The target is a barstar (barnase inhibitor) domain-containing protein from Parabacteroides.

Target sequence: MGNIYFEKDVNVYSMERGVFGHISKVCNKFDLFHEITKVLNYPFEFGNNWDALLDIYRDFSWIDDTDITIIHDDLSMLDENALRIYIEIVKESIILWQKYDDHNVAFIFYEKEKDVIMTIFNGYNPYYG

Starting binder sequence: NLRRKAEYTLFLAYLSYIKFIYYKENPGDSAEDYRDVRYFLSRYIFRRARYKSLLEEIREAEQ

Predicted structure:
């Protein structure tokens, strides 16, 4: 599955076009929501829950750029349940945007988190969820 | 293409409506819970209006 990548140094990425969200270290789900909505310039009042996050990751209609890349510096402080739910939402978004041309959506994570993130990503099957 | 965008916008409106009903029927006592109801209602209203606007664009383009 393309559109999910792991880098040793997420800070050297320079995306000259379409880079939307460089998200610094977050400590909990509400930090994550705040940073995501801030870097994406979400223009509406946010619902502050996981269903609302999935809703915006399916939409992106307020973003004119075709290429949307979200880069996470450090997700290691998220509790196990929050990380699982987030990566499931990431997979939902990737699968969706492979069907629609409006955007090319990609996620970049820190290399040291690869095993945990890919275990969740590969284990999540939206068809049965 | 405009037709696919319209269909997708309507689909998002439908999903917003379902979530609105869910949260309305499963309320809590805090302002945080009311935020979920308000969020999905506003997304439904916005998306339905956007859908109608896209249908007008399609009509104009096909003249």
């Amino acid at each position: 599955m393309g559109n999910i990548y792991f880098e040793k140094d997420v800070n050297v990425y320079s995306m000259e076009r379409g880079v939307f969200g460089h998200i610094s270290k977050v400590c909990n789900k509400f930090d994550l929501f705040h940073e995501i909505t801030k870097v994406l310039n979400y223009p509406f009042e946010f619902g502050n829950n996981w269903d609302a996050l999935l809703d915006i990751y399916r939409d992106f209609s307020w973003i004119d750029d075709t290429d949307i890349t979200i880069i996470h510096d450090d997700l290691s402080m998220l509790d196990e349940n929050a990380l699982r739910i987030y990566i499931e939402i990431v997979k939902e978004s990737i699968i969706l945007w492979q069907k629609y041309d409006d955007h090319n959506v990609a996620f970049i994570f820190y290399e040291k988190e690869k095993d945990v993130i890919m275990t969740i990503f590969n284990g999540y099957n939206p068809y049965y969820g | 293409n405009l037709r696919r965008k319209a269909e997708y916008t309507l689909f998002l409106a439908y999903l917003s409506y379902i979530k609105f009903i869910y949260y309305k029927e499963n309320p809590g006592d805090s302002a945080e819970d009311y935020r979920d109801v308000r969020y999905f209602l506003s997304r439904y209203i916005f998306r339905r209006a956007r859908y109608k606007s896209l249908l007008e664009e399609i009509r104009e383009a096909e003249q």

All structures and outcomes described here come from computation, so they are plausible predictions that no measurement has confirmed.

## Position 5

Is the variant with K to Y at binder position 5 worth synthesizing for tighter binding? No, it is predicted to bind far worse than the starting design, which remains the reference.

K5, in the binder's first helix, only grazes target D102. The tyrosine rests against that residue, and binder R4 gains contact with target Y100. These added contacts do not explain the loss, though removing a positive charge near an aspartate may contribute.

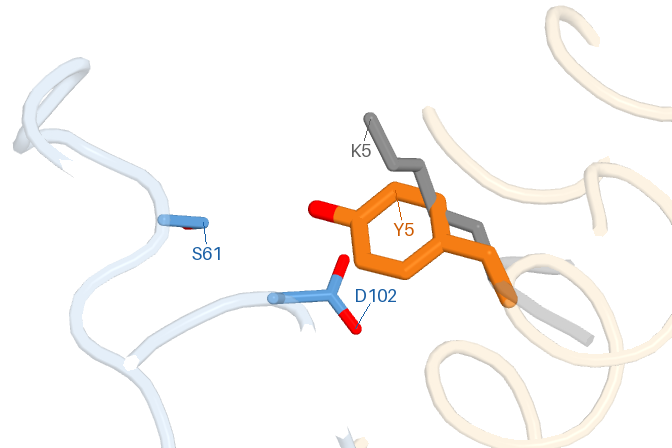
K to Y at position 5 near target S61 and D102, with the old side chain in gray, the new one in orange and target residues in blue. Dashes in these pictures mark polar contacts in a single prediction; the description keeps to bonds found in a majority of the models.

## Positions 38 and 43

What is the expected outcome of R to K at position 38 with R to M at position 43? Binding is likely impaired, so the reference stays.

Both sit in the second helix. K38 preserves the salt bridge to target E45. M43 still lies against target F44 but, being uncharged, loses the bridge to target D59. Binder R35 also loses touch with target N48, and binder Y39 with target E45. The missing bridge is a plausible cause, although neither mutation is tested alone.

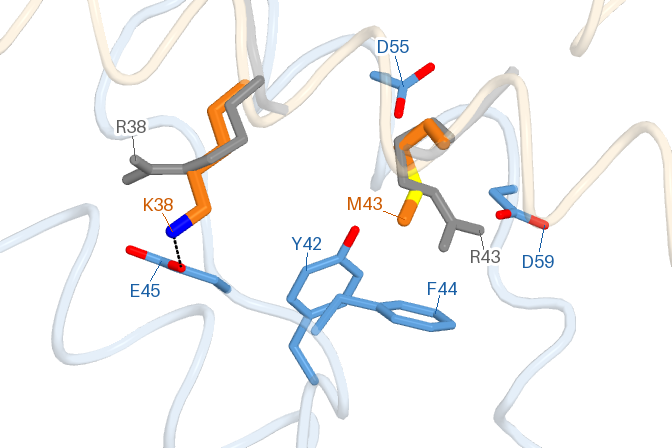
R to M at position 43 and R to K at position 38, with target Y42, F44, E45, D55 and D59.

## Positions 38 and 47

Say we engineer R to N at position 38 and R to H at position 47: gain, loss or no real change? A large predicted loss, and neither is kept.

R38 pairs with target E45, and R47 with target D55 and D59. N38 makes no lasting contact, while H47 only brushes the two aspartates. Binder R43 picks up a bridge to target D55 but leaves target F44. Short, largely neutral side chains appear to be poor substitutes for arginine against this acidic surface.

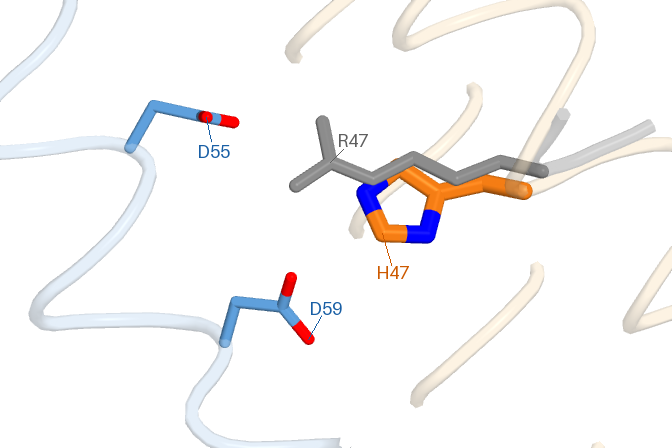
R to H at position 47, with target D55 and D59.

## Positions 16 and 35

Is a variant with S to D at position 16 and R to L at position 35 better, worse or the same? Far worse in the prediction, leaving the reference unchanged.

In the reference, S16 of the first helix sits at the edge of target D55, and R35 of the second lies against target G47 and N48. The variant has no reliable binding pose, so its contacts are unknown. An aspartate beside target D55 could be repelled, but the two mutations cannot be separated here.

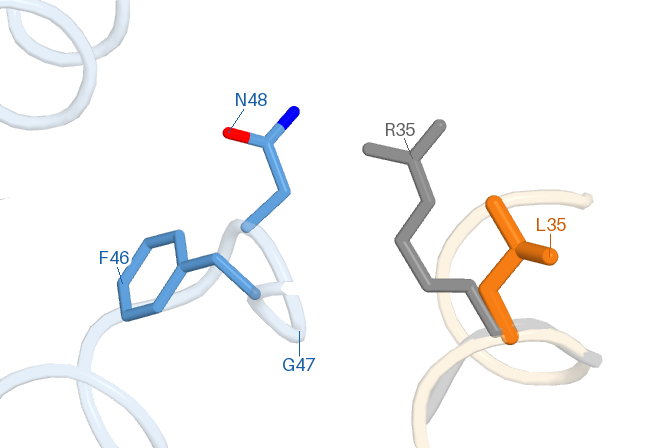
R to L at position 35, overlaid on the reference pose, with target F46, G47 and N48.

## Positions 8, 19 and 39

Is it worth making Y to V at position 8, K to Y at position 19 and Y to F at position 39 together? No, the expected binding is much poorer, and all three are dropped.

Y8 hydrogen-bonds to the backbone of target R58 and touches target L96 and Y100. K19 forms a salt bridge with target D51, and Y39 hydrogen-bonds to target Y42 and D55. The mutations remove the polar group or charge behind each interaction, which may be why the model cannot place the variant with confidence.

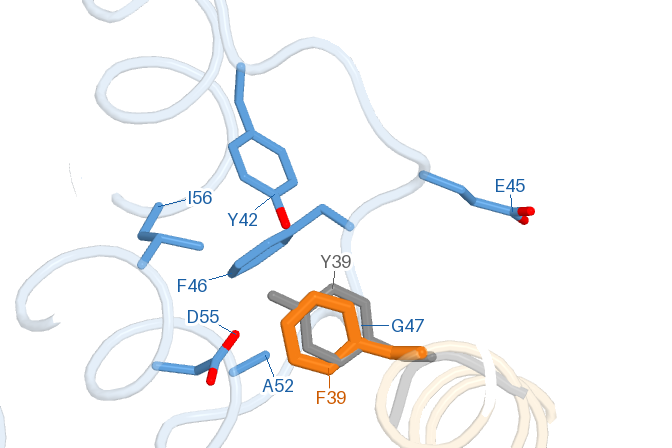
Y to F at position 39, overlaid on the reference pose, with target Y42, E45, F46, G47, A52, D55 and I56.

## Position 40

How is F to Y at position 40 expected to compare with the reference? Binding is likely much impaired, and F40 stays.

F40, in the second helix, nestles against target D51, A52 and D55. Tyrosine adds a hydrogen bond to the backbone of target D51 but loses the other two residues. Binder R38 also loses its bridge to target E45, and binder R35 leaves target G47 and N48, while binder R4 gains contacts with target K99 and Y100. The extra hydroxyl seems to shift the binder, costing more than its hydrogen bond returns.

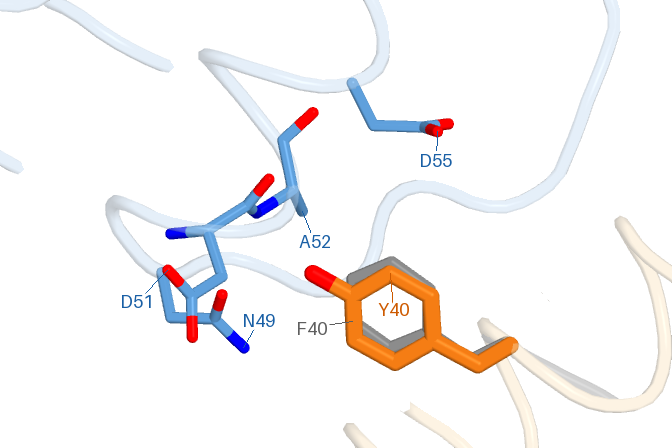
F to Y at position 40, with target N49, D51, A52 and D55.

## Positions 19 and 39

Suppose we introduce K to E at position 19 and Y to F at position 39: does binding gain, lose or hold? The model predicts a large loss, so the reference stands.

No dependable pose emerges. E19 would put a negative charge where lysine pairs with target D51, and F39 lacks the hydroxyl that bonds to target Y42 and D55. Either could account for the result.

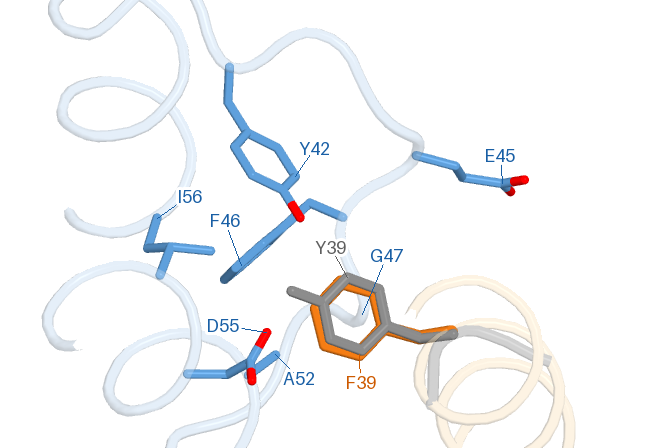
Y to F at position 39, superimposed on the reference pose, with target Y42, E45, F46, G47, A52, D55 and I56.

## Positions 15, 16 and 32

Are L to I at position 15, S to D at position 16 and E to F at position 32 together better, worse or the same? They are predicted to be far worse, and none is retained.

The original residues make only glancing contact, with target R58, D55 and N48 respectively, yet the variant has no convincing pose. Both variants containing D16 behave this way, which fits repulsion from target D55 without proving it.

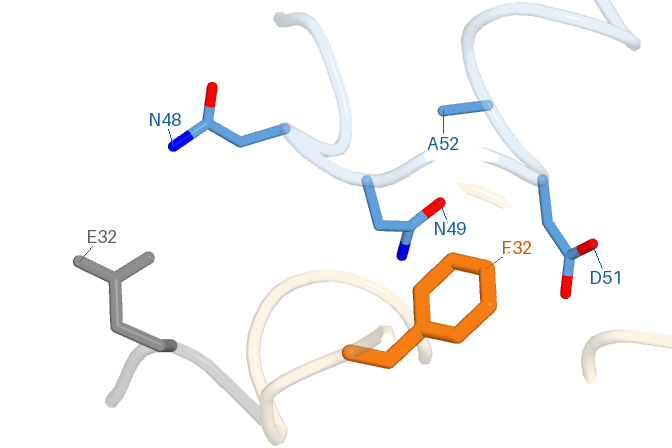
E to F at position 32, overlaid on the reference pose, with target N48, N49, D51 and A52.

## Positions 24 and 36

Is the variant with K to L at position 24 and D to L at position 36 worth synthesizing? Yes, it is predicted to bind better, and it becomes the reference.

Position 24, in the first helix, has no lasting target contact with either side chain. In the second helix, D36 hydrogen-bonds to target N49, whereas L36 lies against target G47 and N49. Removing a negative charge that faces an acidic target may outweigh the lost bond, though an indirect effect of L24 is also possible.

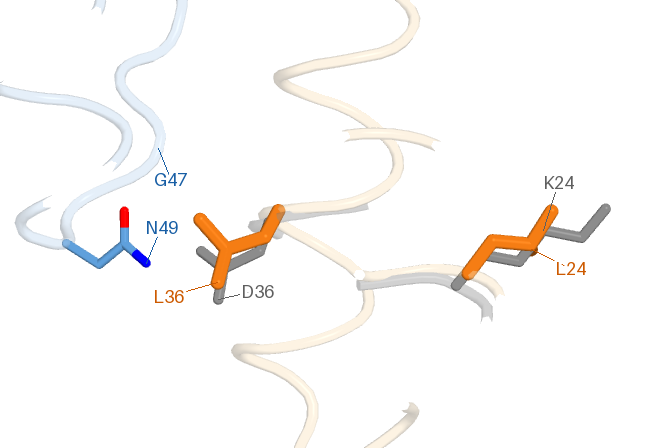
D to L at position 36 and K to L at position 24, with target G47 and N49.

## Position 8

What outcome is expected from Y to H at position 8? Binding is likely improved, and this variant is the new reference.

Histidine preserves the hydrogen bond to the backbone of target R58 and the contact with target Y100, while trading target L96 for W97. Binder F11 now reaches target L96, and binder L12 gains contact with target R58. The smaller ring may let the first helix settle more closely while still supplying a hydrogen bond.

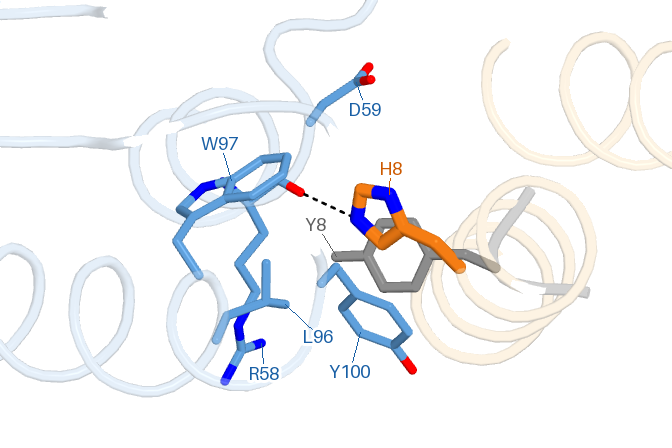
Y to H at position 8, with target R58, D59, L96, W97 and Y100.

## Positions 27, 35 and 36

Say we engineer P to G at position 27, R to L at position 35 and L to A at position 36: gain, loss or no real change? A predicted gain, and all three enter the reference.

Loop position 27 stays clear of the target. In the outgoing reference, R35 hydrogen-bonds to the backbone of target F46 and touches target G47, whereas L35 rests against target E45 and G47. A36 merely skims target N49, and binder Y23 loses a hydrogen bond to that residue.

These contacts do not clearly explain the gain, and no single mutation can be credited. L35 is evidently acceptable here, which casts more suspicion on D16 in their earlier pairing.

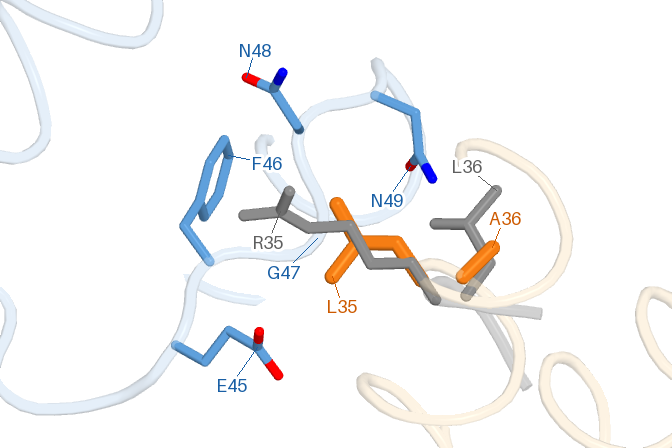
R to L at position 35 and L to A at position 36, with target E45, F46, G47, N48 and N49.

## Positions 5, 35 and 40

Is a variant with K to Q at position 5, L to K at position 35 and F to K at position 40 better, worse or the same? Far worse by prediction, so the reference holds.

Q5 makes fuller contact with target D102, but K35 only grazes target F46, G47 and N48, giving up leucine's close fit. K40 replaces the ring's contacts with salt bridges to target D51 and D55. Complementary charge may not compensate for lost nonpolar packing, though the blame cannot be assigned to one position.

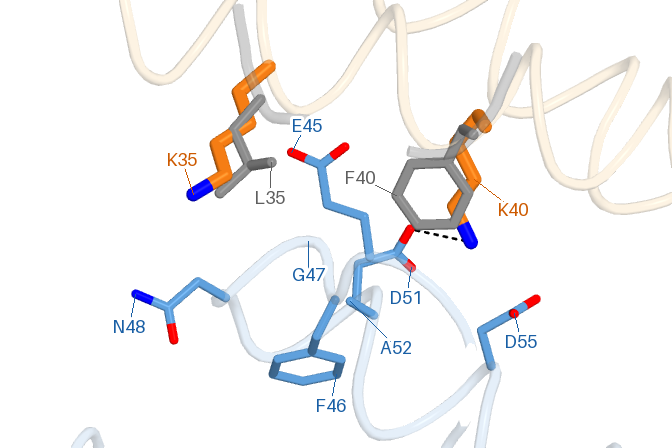
F to K at position 40 and L to K at position 35, with target E45, F46, G47, N48, D51, A52 and D55.

## Positions 5 and 50

Would K to Y at position 5 with R to M at position 50 be worth making? No, it probably binds far worse, and it is set aside.

In the reference, K5 is just within reach of target D102, and R50 in the second helix hydrogen-bonds to target S61. The variant cannot be placed reliably. Methionine lacks arginine's hydrogen-bond donors, but Y5 alone already brought a large predicted loss, so the role of M50 is unclear.

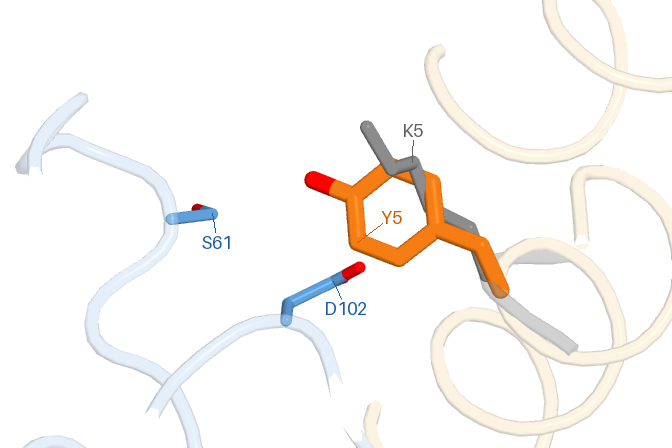
K to Y at position 5, overlaid on the reference pose, with target S61 and D102.

## Positions 4, 5 and 50

What is expected from R to W at position 4, K to N at position 5 and R to Y at position 50? Binding is likely much impaired, and the reference is unchanged.

In the reference, R4 hydrogen-bonds to the backbone of target K99, K5 lies near target D102, and R50 bonds to target S61. The variant yields no trustworthy pose. Removing three positive charges may weaken attraction to the acidic target, besides disturbing those bonds.

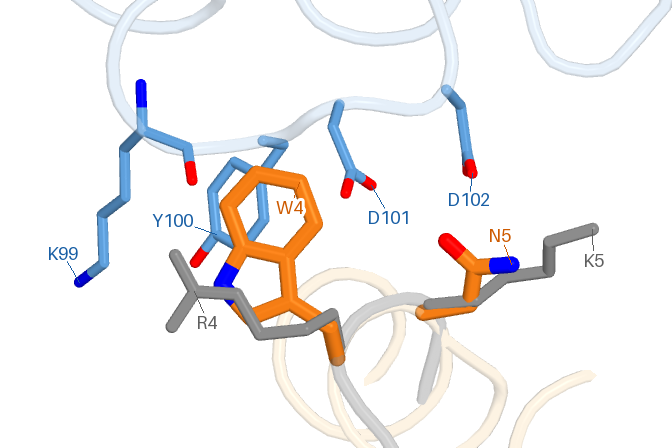
R to W at position 4 and K to N at position 5, overlaid on the reference pose, with target K99, Y100, D101 and D102.

## Positions 35, 36 and 40

Suppose we introduce L to W at position 35, A to R at position 36 and F to K at position 40: gain, loss or no real change? A large computed loss, and none carries forward.

W35 keeps contact with target E45 but loses G47. R36, like alanine, hardly reaches target N49, and K40 exchanges the ring's packing for a bridge to target D51. Binder Y39 loses its hydrogen bond to target D55 and its close fit against target Y42 and D55. The substitutions seem to unsettle this neighboring tyrosine.

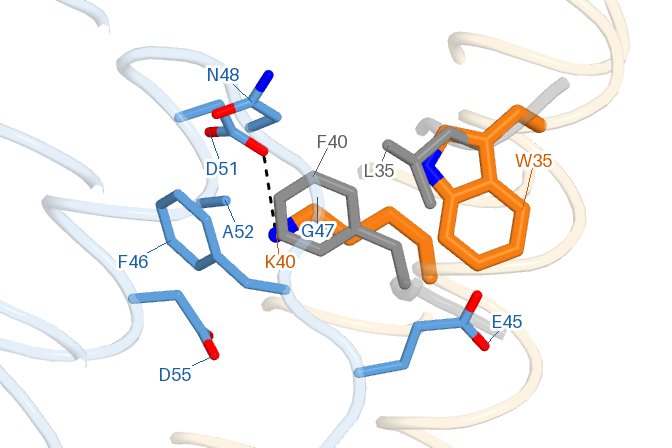
F to K at position 40 and L to W at position 35, with target E45, F46, G47, N48, D51, A52 and D55.

## Positions 5, 35 and 39

Are K to H at position 5, L to Y at position 35 and Y to Q at position 39 together better, worse or the same? The prediction is far worse, so the reference remains.

H5 gains a hydrogen bond to target D102, while Y35 keeps target G47 but loses E45. Q39 still touches target E45, F46, G47 and A52, but lacks tyrosine's hydrogen bonds to target Y42 and D55. Binder F46 also parts from target F44. Glutamine may be too short to stand in for tyrosine, though its effect is not isolated.

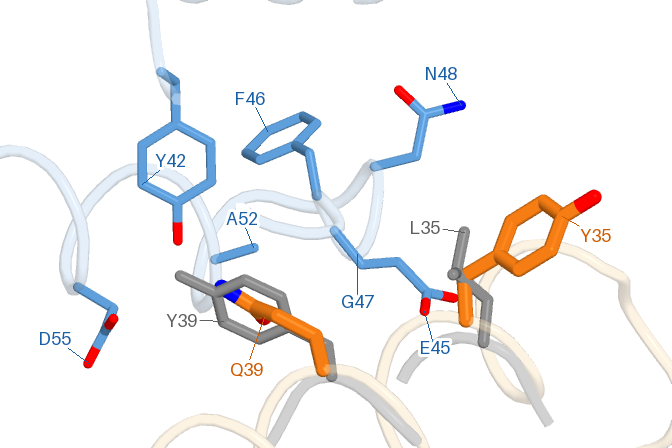
Y to Q at position 39 and L to Y at position 35, with target Y42, E45, F46, G47, N48, A52 and D55.

## Positions 7 and 50

Is the variant with E to Q at position 7 and R to Q at position 50 worth synthesizing? No, it is expected to bind far worse, and both mutations are dropped.

E7, in the first helix, makes only faint contact with target Y100, while R50 bonds to target S61. The model finds no secure pose for the variant. This happens with every replacement of R50, suggesting that its reach or charge matters, although other mutations always accompany it.

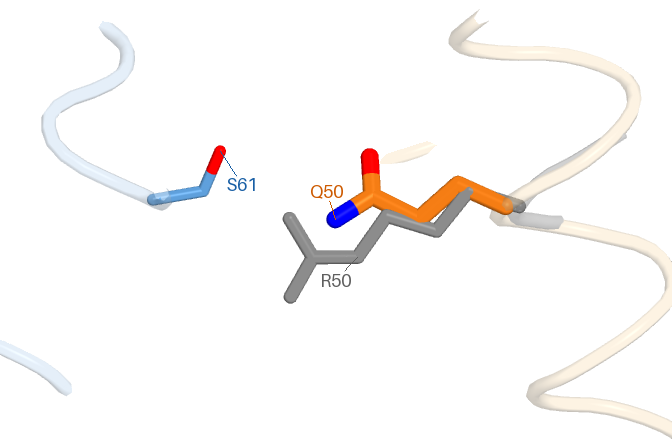
R to Q at position 50, overlaid on the reference pose, with target S61.

## What this target wants from a binder

The best design carries Y to H at position 8, K to L at position 24, P to G at position 27, R to L at position 35 and D to A at position 36, reached by way of leucine. It is predicted to bind far better than the start, with a confidently modelled interface.

Final binder sequence: NLRRKAEHTLFLAYLSYIKFIYYLENGGDSAEDYLAVRYFLSRYIFRRARYKSLLEEIREAEQ

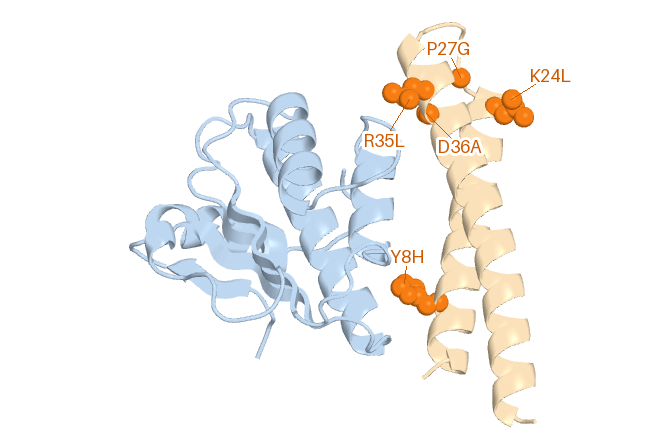
The whole final complex, with the target in pale blue, the binder in pale orange and side chains that differ from the start as orange spheres.

The predictions favor long, positive side chains facing the target's acidic residues: binder K19 at target D51, R38 at E45, R43 at D59, and R47 at D55 and D59. Toward the edge, they favor keeping binder K5, along with R4 and R50, which hydrogen-bond to target K99 and S61.

At the center, they favor tyrosine at binder position 39, bonded to target Y42 and D55, and phenylalanine at position 40. Histidine is preferred to tyrosine at position 8, against target R58, W97 and Y100. The best design also has leucine at 35 and a small, neutral residue at 36. Binder F11, L12, Y23 and F46 contribute further contacts but are never varied.

The predictions discourage adding negative charge near target D51 or D55, stripping away the binder's positive charges, and putting tyrosine or lysine at position 40. Much of this evidence comes from combined mutations, and only positions 5, 8 and 40 are tested singly. A new hydrogen bond or salt bridge is no assurance of better predicted binding, especially when it displaces existing packing.